# Side-chain replacements in a minibinder against a Dielma fastidiosa phosphohydrolase

The target is a phosphohydrolase from Dielma fastidiosa, or possibly one domain of it.

Target sequence: MSDSMVTQSGERVTPLACDEKQIHIEDIAHALSQLCRANGHTKYFYSVGQHCINCALEAKARGFGKQLQLTALLHDASEAYMADLIRPIKQQMPKYCEAEDQLLAVILKKYGLDPELPASIKMIDDAMLAAEFKDLVGPELIEYQAELITEPDLKEKTCSEIKQTYLKLFQELTQ

The starting design is a 78-residue minibinder: SDEDADDRTAAAIYRVAYDFLTALLATTDPSDPATRRARAEAFKTVYRLVGSSASAEELRERIKRELSGYPKALEVLN

This is the structural model for those sequences.
């Protein structure tokens, strides 16, 4: 009870003990489109929603099938309920990482996907992070170079644009 | 389907790459600029090998050959 939240759709969700029935793609798209990347330190607003769209498009460009493209779109969906905690902080909080992994597994399972995030998607995520950091944060603190096939769309967009694009892509990838 | 078979092949290749790169980060010290530059070159090498390898076994052998300077990270591939 004390660990629950109410989402935009009016659903009551317990993020650390989540049931698939509490998960709605409209809530995910809504929240991610309004959630800033890099704790807000990008040159302008760049959302987790936009990041996930870019990752799904990269998965498509790499020739991955619809299931992997959908996995890329949903790979940060737990952040719709738990926020986007930056890696330097999160890596020192193993219980948070475990809880985040458990919530993501519930979300992925709801949509018929492997509940464990595949390495291919993790590598896309790392490559996208490097590209985003270079263009949107400034000086390179990148310890490595990973390459994208796409040139991701990093232009500033409204939350409404991202929410609609996210939902449209979800619909295309599920039917 | 062909998509599923291609995805499983990619999954195996990317698993090898990801495991090695995770080990590389865990076994090297980022405080030294020369080390950071060497890690960046190793990442670029692995990514190139992913795009040009037809199997996880091929990728594993190529990483062992081209990145022999990282013995601790290479242990993850054994």
């Amino acid at each position: 009870m004390s660990d629950s939240m109410v989402t935009q759709s009016g659903e009551r969700v317990t993020p650390l003990a989540c049931d698939e029935k509490q998960i709605h793609i409209e809530d995910i798209a809504h929240a991610l489109s309004q959630l800033c990347r890099a704790n807000g330190h990008t040159k302008y607003f760049y959302s987790v929603g936009q990041h996930c769209i870019n990752c799904a498009l990269e998965a498509k460009a790499r020739g991955f099938g619809k299931q992997l493209q959908l996995t890329a779109l949903l790979h940060d969906a737990s952040e719709a309920y738990m926020a986007d905690l930056i890696r330097p902080i999160k890596q020192q909080m193993p219980k948070y990482c475990e809880a985040e992994d458990q919530l993501l597994a519930v979300i992925l399972k709801k949509y018929g996907l492997d509940p464990e995030l595949p390495a291919s998607i993790k590598m896309i995520d790392d490559a996208m992070l490097a590209a985003e950091f270079k263009d949107l944060v400034g000086p390179e603190l990148i310890e490595y170079q990973a390459e994208l096939i796409t040139e991701p769309d990093l232009k500033e967009k409204t939350c409404s644009e991202i929410k609609q694009t996210y939902l449209k892509l979800f619909q295309e990838l599920t039917q | 389907s062909d998509e599923d078979a291609d995805d499983r092949t990619a999954a195996a290749i990317y698993r090898v790459a990801y495991d090695f790169l995770t080990a590389l980060l865990a076994t090297t010290d980022p405080s030294d600029p020369a080390t950071r530059r060497a890690r960046a070159e190793a990442f670029k090498t692995v990514y190139r090998l992913v795009g040009s390898s037809a199997s996880a076994e091929e990728l594993r052998e190529r990483i062992k050959r081209e990145l022999s300077g990282y013995p601790k990270a290479l242990e993850v591939l054994n």

The site spans three stretches of the target: R62 to L68 and P118 to A127, each part helix and part loop, and a loop from I142 to E147. The binder's first helix lies against the first two stretches, while its second helix meets target M123 and the third stretch.

All structures and changes in binding described here are predictions, not measurements. Each round makes one replacement in the parent, the best design up to that point.

## 1. D7L

In terms of predicted binding, D7L is a step backward from the parent. On the binder's first helix, D7 hydrogen-bonds to the backbone of target G65 and rests against target L68. Leucine is similar in size but cannot make that bond, which may explain the loss. The variant has no reliably modelled pose.

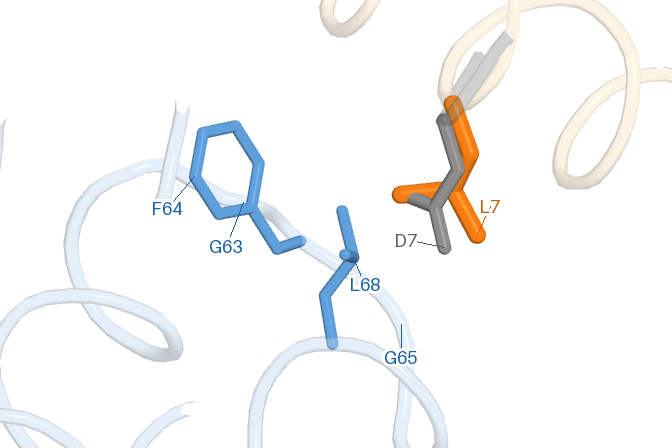
D7L overlaid on the parent's pose, with the old side chain gray, the new one orange, and target G63, F64, G65 and L68 blue. The close-ups each come from a single predicted structure, whose polar contacts are dashed; the discussion ignores those that don't recur across predictions.

## 2. Y18E

The Y18E variant's affinity is estimated to be lower than the parent's. Y18, on the first helix, lies against target A119, K122 and M123. Glutamate could in principle pair with the lysine, but it gives up the broad ring that probably covers this patch. The variant cannot be placed with confidence.

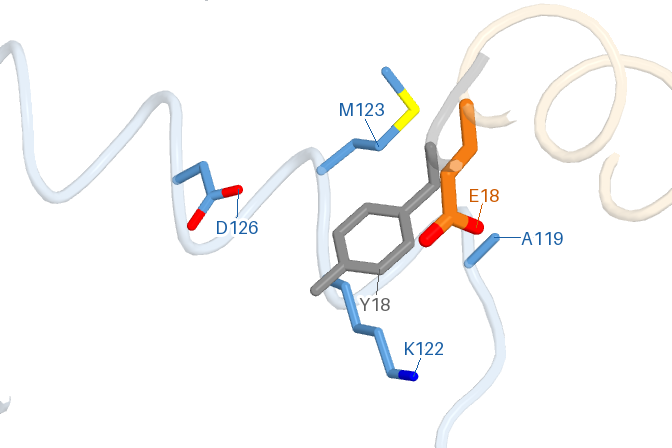
Y18E beside target A119, K122, M123 and D126.

## 3. L25V

The computed verdict on L25V is essentially unchanged binding, so the parent stays. L25, farther along the first helix, only grazes target E143 and Y144, and the shorter valine makes no lasting contact. There seems to be little here to lose.

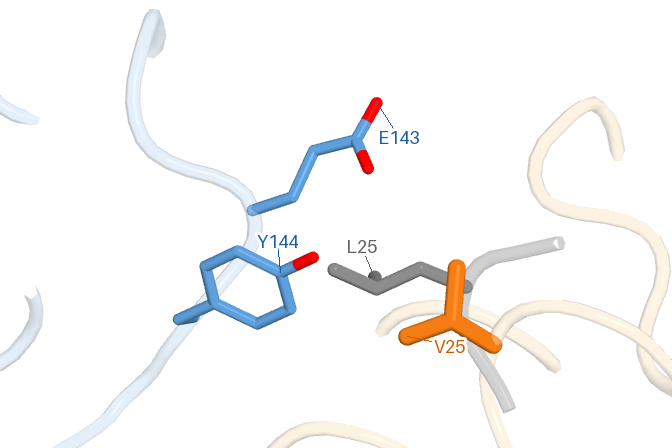
L25V near target E143 and Y144.

## 4. D7W

For modelled binding, D7W is a setback relative to the parent. Tryptophan puts a bulky ring where aspartate bonds to the backbone of target G65, and no dependable pose emerges. Crowding may contribute, but the smaller leucine also does poorly, so the missing hydrogen bond is the simpler inference.

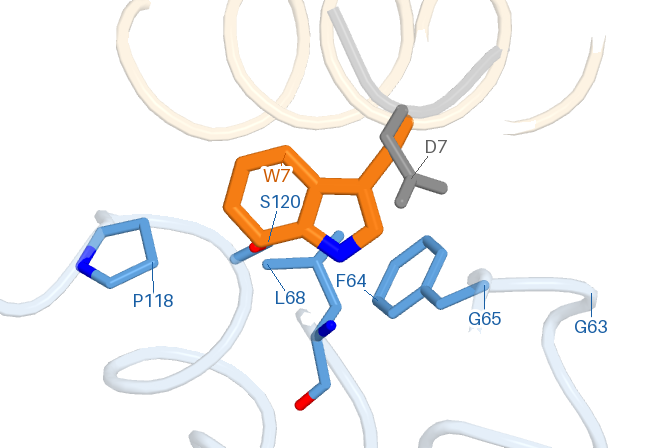
D7W overlaid on the parent's pose, with target F64, G65, L68, P118 and S120.

## 5. Y47F

The Y47F variant's estimated affinity falls below the parent's. Y47, on the second helix, sits against target M123 and A146. Phenylalanine keeps the ring and removes only the hydroxyl, yet the pose becomes uncertain. This suggests a polar role for the hydroxyl, although the parent's contacts show no partner for it.

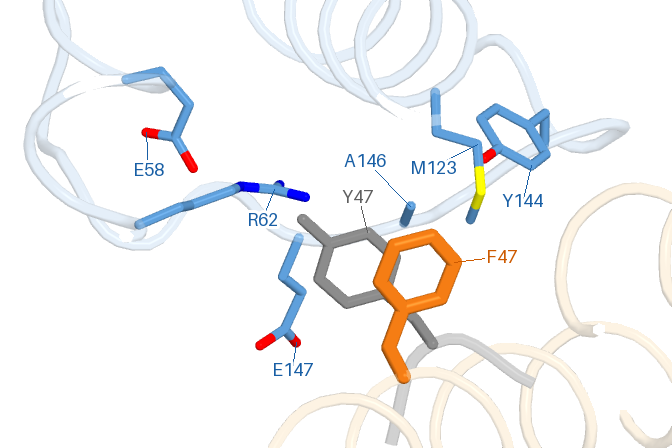
Y47F among target R62, M123, Y144, A146 and E147.

## 6. A40K

The prediction for A40K is about the same binding, and the replacement is not kept. A40, on the second helix, brushes target E143, Y144 and Q145. Lysine might be expected to reach the glutamate, but it settles on no target residue and perhaps stays in solvent.

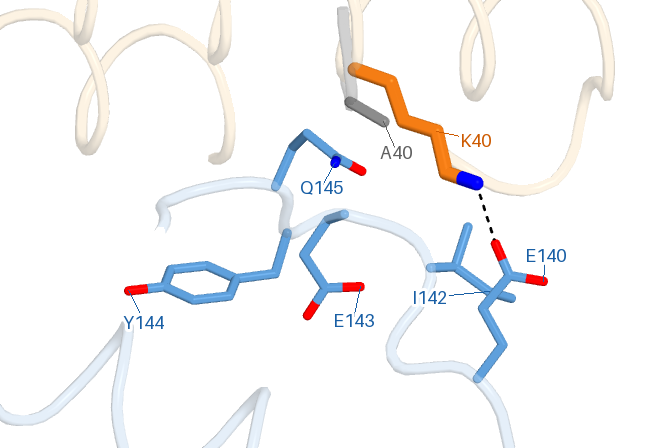
A40K near target E140 and I142 to Q145.

## 7. L25F

In terms of predicted binding, L25F is neither a gain nor a loss. The larger ring turns a glancing contact with target E143 into packing, while binder A10 loses its contact with target F64. These changes may offset each other, or, as valine also suggests, the position may matter little. Leucine stays.

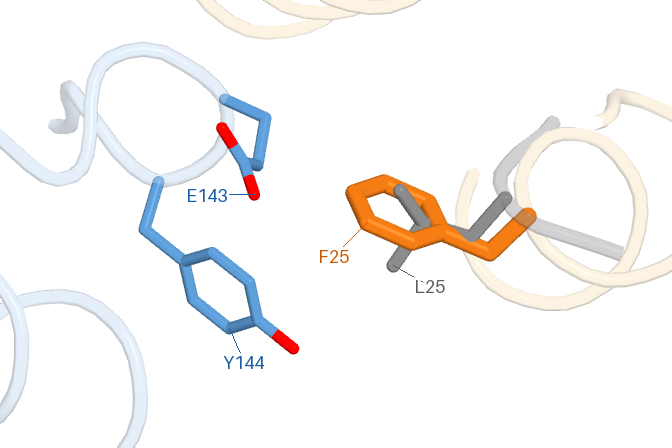
L25F beside target E143 and Y144.

## 8. D6R

The D6R variant's affinity is estimated to be higher than the parent's, and it becomes the new parent. D6, on the first helix, has no consistent target contact, and arginine only just reaches target G63. So light a touch does not explain the gain. Reversing a charge in the binder's acidic opening stretch may help electrostatically.

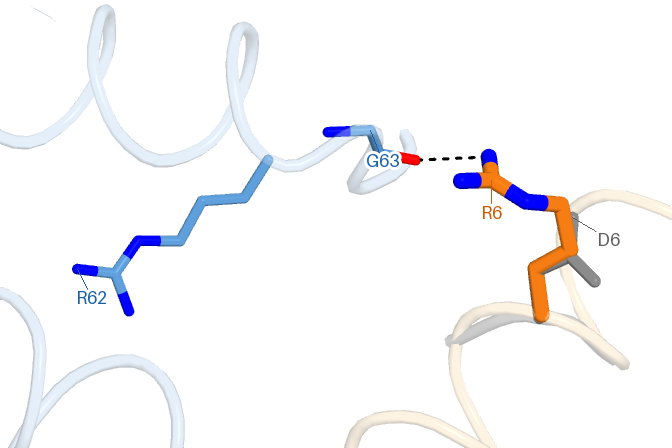
D6R near target R62 and G63.

## 9. A11E

The computed verdict on A11E is greatly improved binding, and it is carried forward with D6R. Alanine at this first-helix position makes no stable contact. Glutamate lies against target P118 and A119 and hydrogen-bonds to the backbone of A119 and S120, as well as to the S120 side chain.

These target residues begin a helix, where backbone NH groups typically lack partners and a negative charge is welcome. The carboxylate probably caps that helix end.

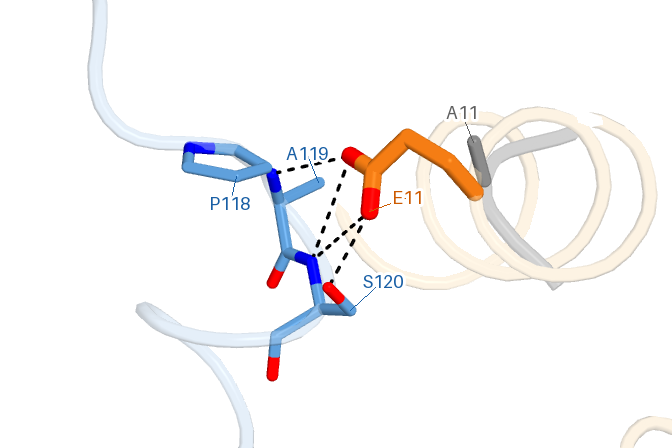
A11E beside target P118, A119 and S120.

## 10. A10L

In modelled binding, A10L is level with the parent and is not retained. A10, on the first helix, contacts target F64, and leucine extends this to target G63. Binder Y14 gains packing against target R62, while binder E11 shifts its packing from target A119 to S120. The extra bulk appears to fit without net benefit.

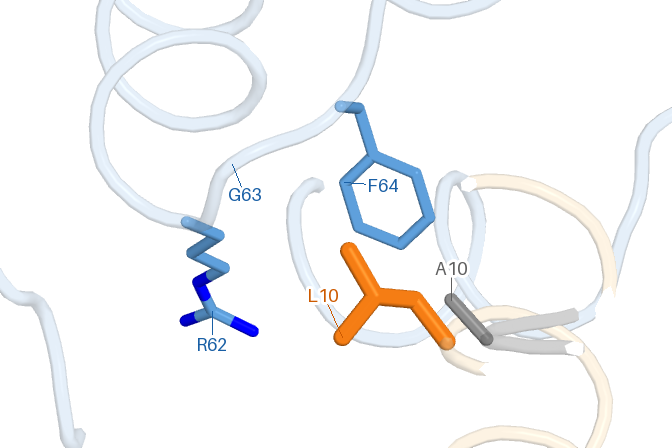
A10L beside target R62, G63 and F64.

## 11. K44R

The K44R variant's estimated affinity is close to the parent's, so lysine stays. K44, on the second helix, has no persistent contact, and arginine merely skims target Q145. Binder Y47 gains a hydrogen bond to the backbone of target M123, while binder R39 loses its salt bridge to target E143, possibly an even trade.

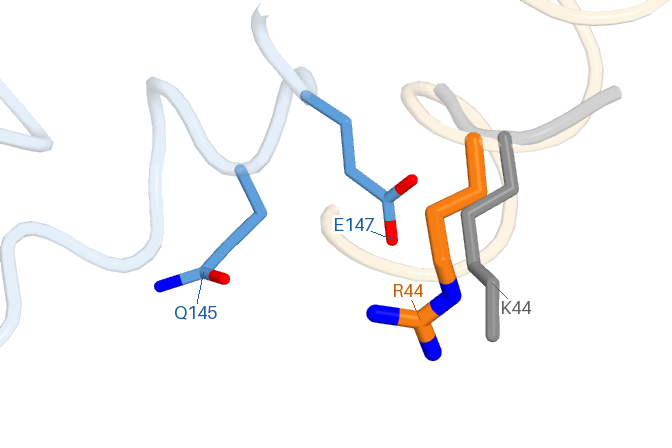
K44R near target Q145 and E147.

## 12. A17G

The prediction for A17G is improved binding, and it joins D6R and A11E in the parent. A17, on the first helix, presses against target M123, which glycine hardly reaches. Binder Y47 gains a hydrogen bond to the backbone of that methionine and contact with target A127, and binder K44 meets target Q145. The salt bridge from binder R39 to target E143 is lost.

Glycine usually destabilizes a helix, but removing the methyl group here may let the second helix settle more closely on the target.

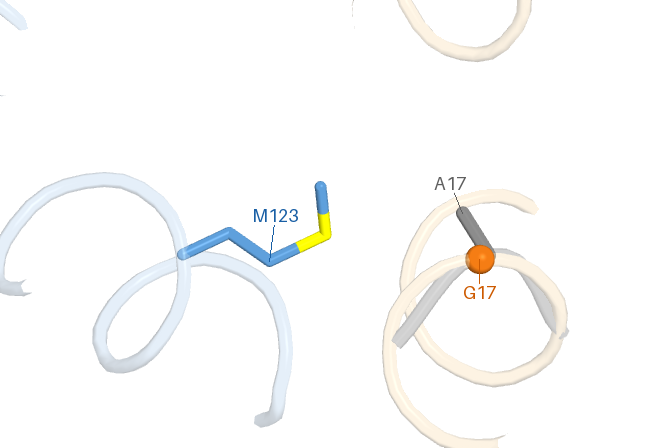
A17G beside target M123.

## 13. Y47E

In terms of predicted binding, Y47E is a step down from the parent. Tyrosine now bonds to the backbone of target M123 and contacts target M123, A127 and A146. Glutamate keeps only the A146 contact, and binder V50 also parts from target M123. Together with Y47F, this suggests that the position needs both ring and hydroxyl.

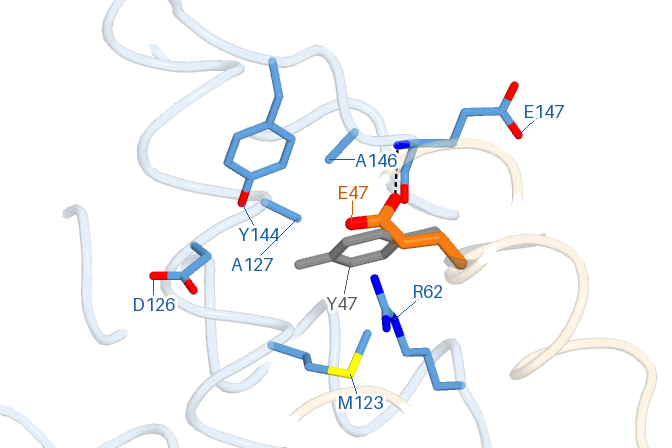
Y47E among target M123, D126, A127, A146 and E147.

## 14. F43M

The F43M variant's affinity is estimated to be similar to the parent's, and phenylalanine stays. F43, on the second helix, rests on target Y144, whereas methionine only brushes target E143 and Q145. Binder L21 gains contact with target M123, which may compensate for the lost aromatic packing.

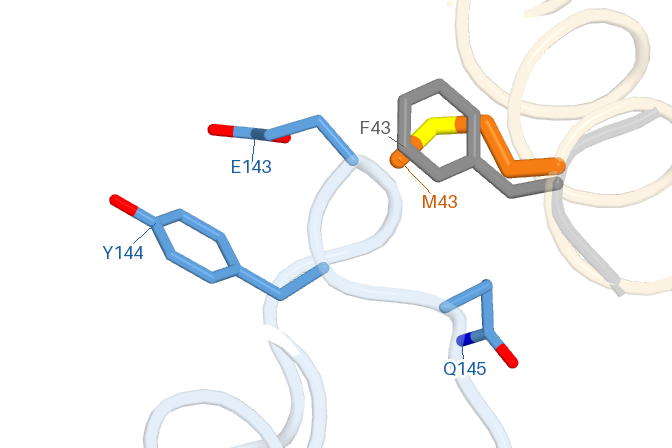
F43M beside target E143, Y144 and Q145.

## 15. Y18K

The computed verdict on Y18K is sharply reduced binding. A flexible, positive side chain replaces the ring lying across target A119, K122 and M123, and no trustworthy pose results. Repulsion from target K122 may add to the cost, but glutamate also loses, pointing to the missing tyrosine packing as the shared cause.

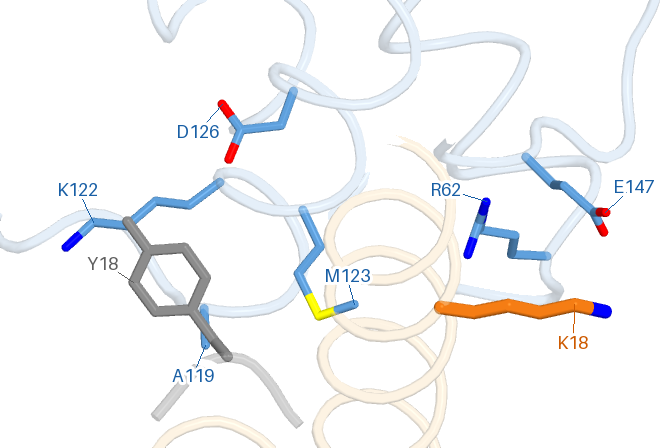
Y18K overlaid on the parent's pose, with target A119, K122, M123 and D126.

## 16. G69R

For predicted binding, G69R is neither better nor worse than the parent, and it is not kept. This position lies in a binder loop away from the site, where neither glycine nor arginine holds a target contact.

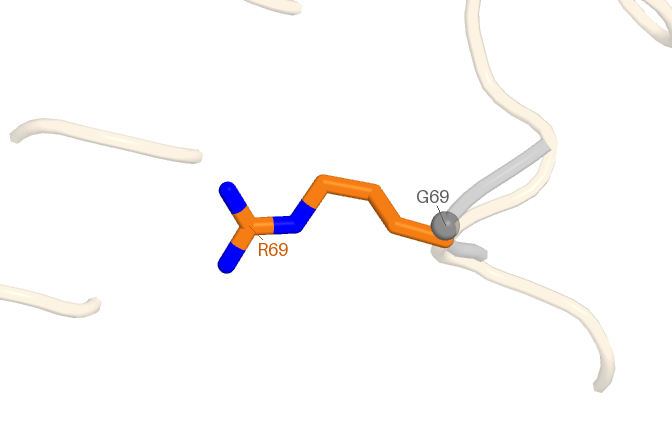
G69R, with no target residue close enough to draw.

## 17. V50I

The V50I variant's estimated affinity is lower than the parent's. Both side chains contact target M123 from the second helix. With isoleucine, binder K44 parts from target Q145 and binder Y47 from target A127, while binder R39 regains its salt bridge to target E143. This reverses much of the shift seen with A17G, so the added bulk may prop the helix away.

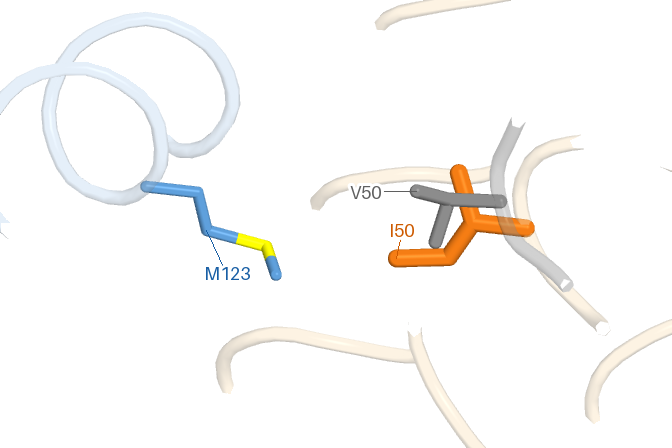
V50I beside target M123.

## 18. D7T

The prediction for D7T is much weaker binding. In this parent, D7 contacts target F64 and L68 and bonds to the backbone of target G65. The variant's placement is unresolved. Threonine can form hydrogen bonds, but it is neutral and has a shorter reach, so polarity alone seems no substitute for the carboxylate.

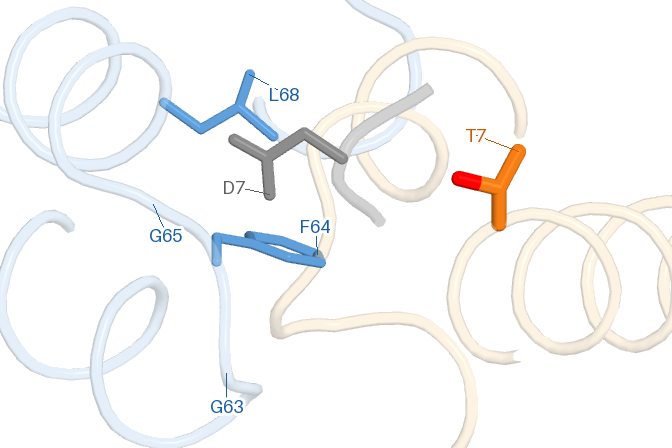
D7T overlaid on the parent's pose, with target G63, F64, G65 and L68.

## The resulting design and the target's preferences

The best design carries D6R, A11E and A17G. It has a confidently modelled interface and is predicted to bind far better than the start.

Final sequence: SDEDARDRTAEAIYRVGYDFLTALLATTDPSDPATRRARAEAFKTVYRLVGSSASAEELRERIKRELSGYPKALEVLN

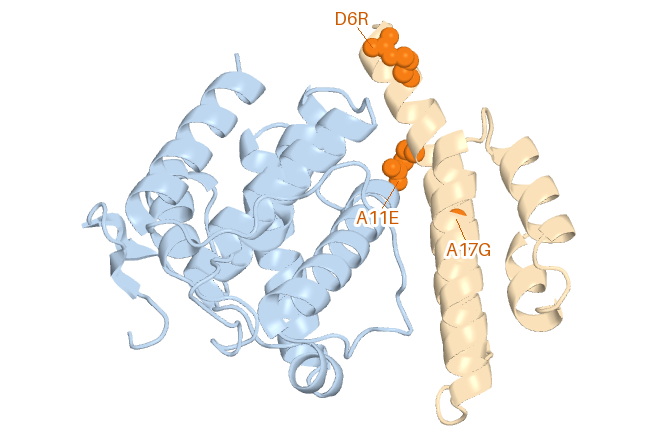
The whole final complex, with the target pale blue, the binder pale orange, and D6R, A11E and A17G marked by orange spheres.

The predictions favor two binder carboxylates facing the target's backbone: D7 at target G65, and E11 at target A119 and S120. Leucine, tryptophan and threonine all do worse at binder position 7, while glutamate at 11 gives the largest gain. Arginine is preferred to aspartate at binder position 6, for reasons the contacts leave open.

Around target M123, the predictions favor tyrosine at binder positions 18 and 47. Charged replacements at these positions are best avoided, as is removing the hydroxyl at 47. Binder Y14 also contacts this methionine and bonds to target R62, but no round tests it. Smaller side chains do better alongside these rings, with glycine ahead of alanine at binder position 17 and valine ahead of isoleucine at 50.

Binder positions 10, 25, 40, 43, 44 and 69 tolerate the replacements tried without benefit, and the salt bridge from binder R39 to target E143 appears dispensable. The modelled priorities are to keep the two carboxylates and the tyrosines, and to avoid crowding target M123.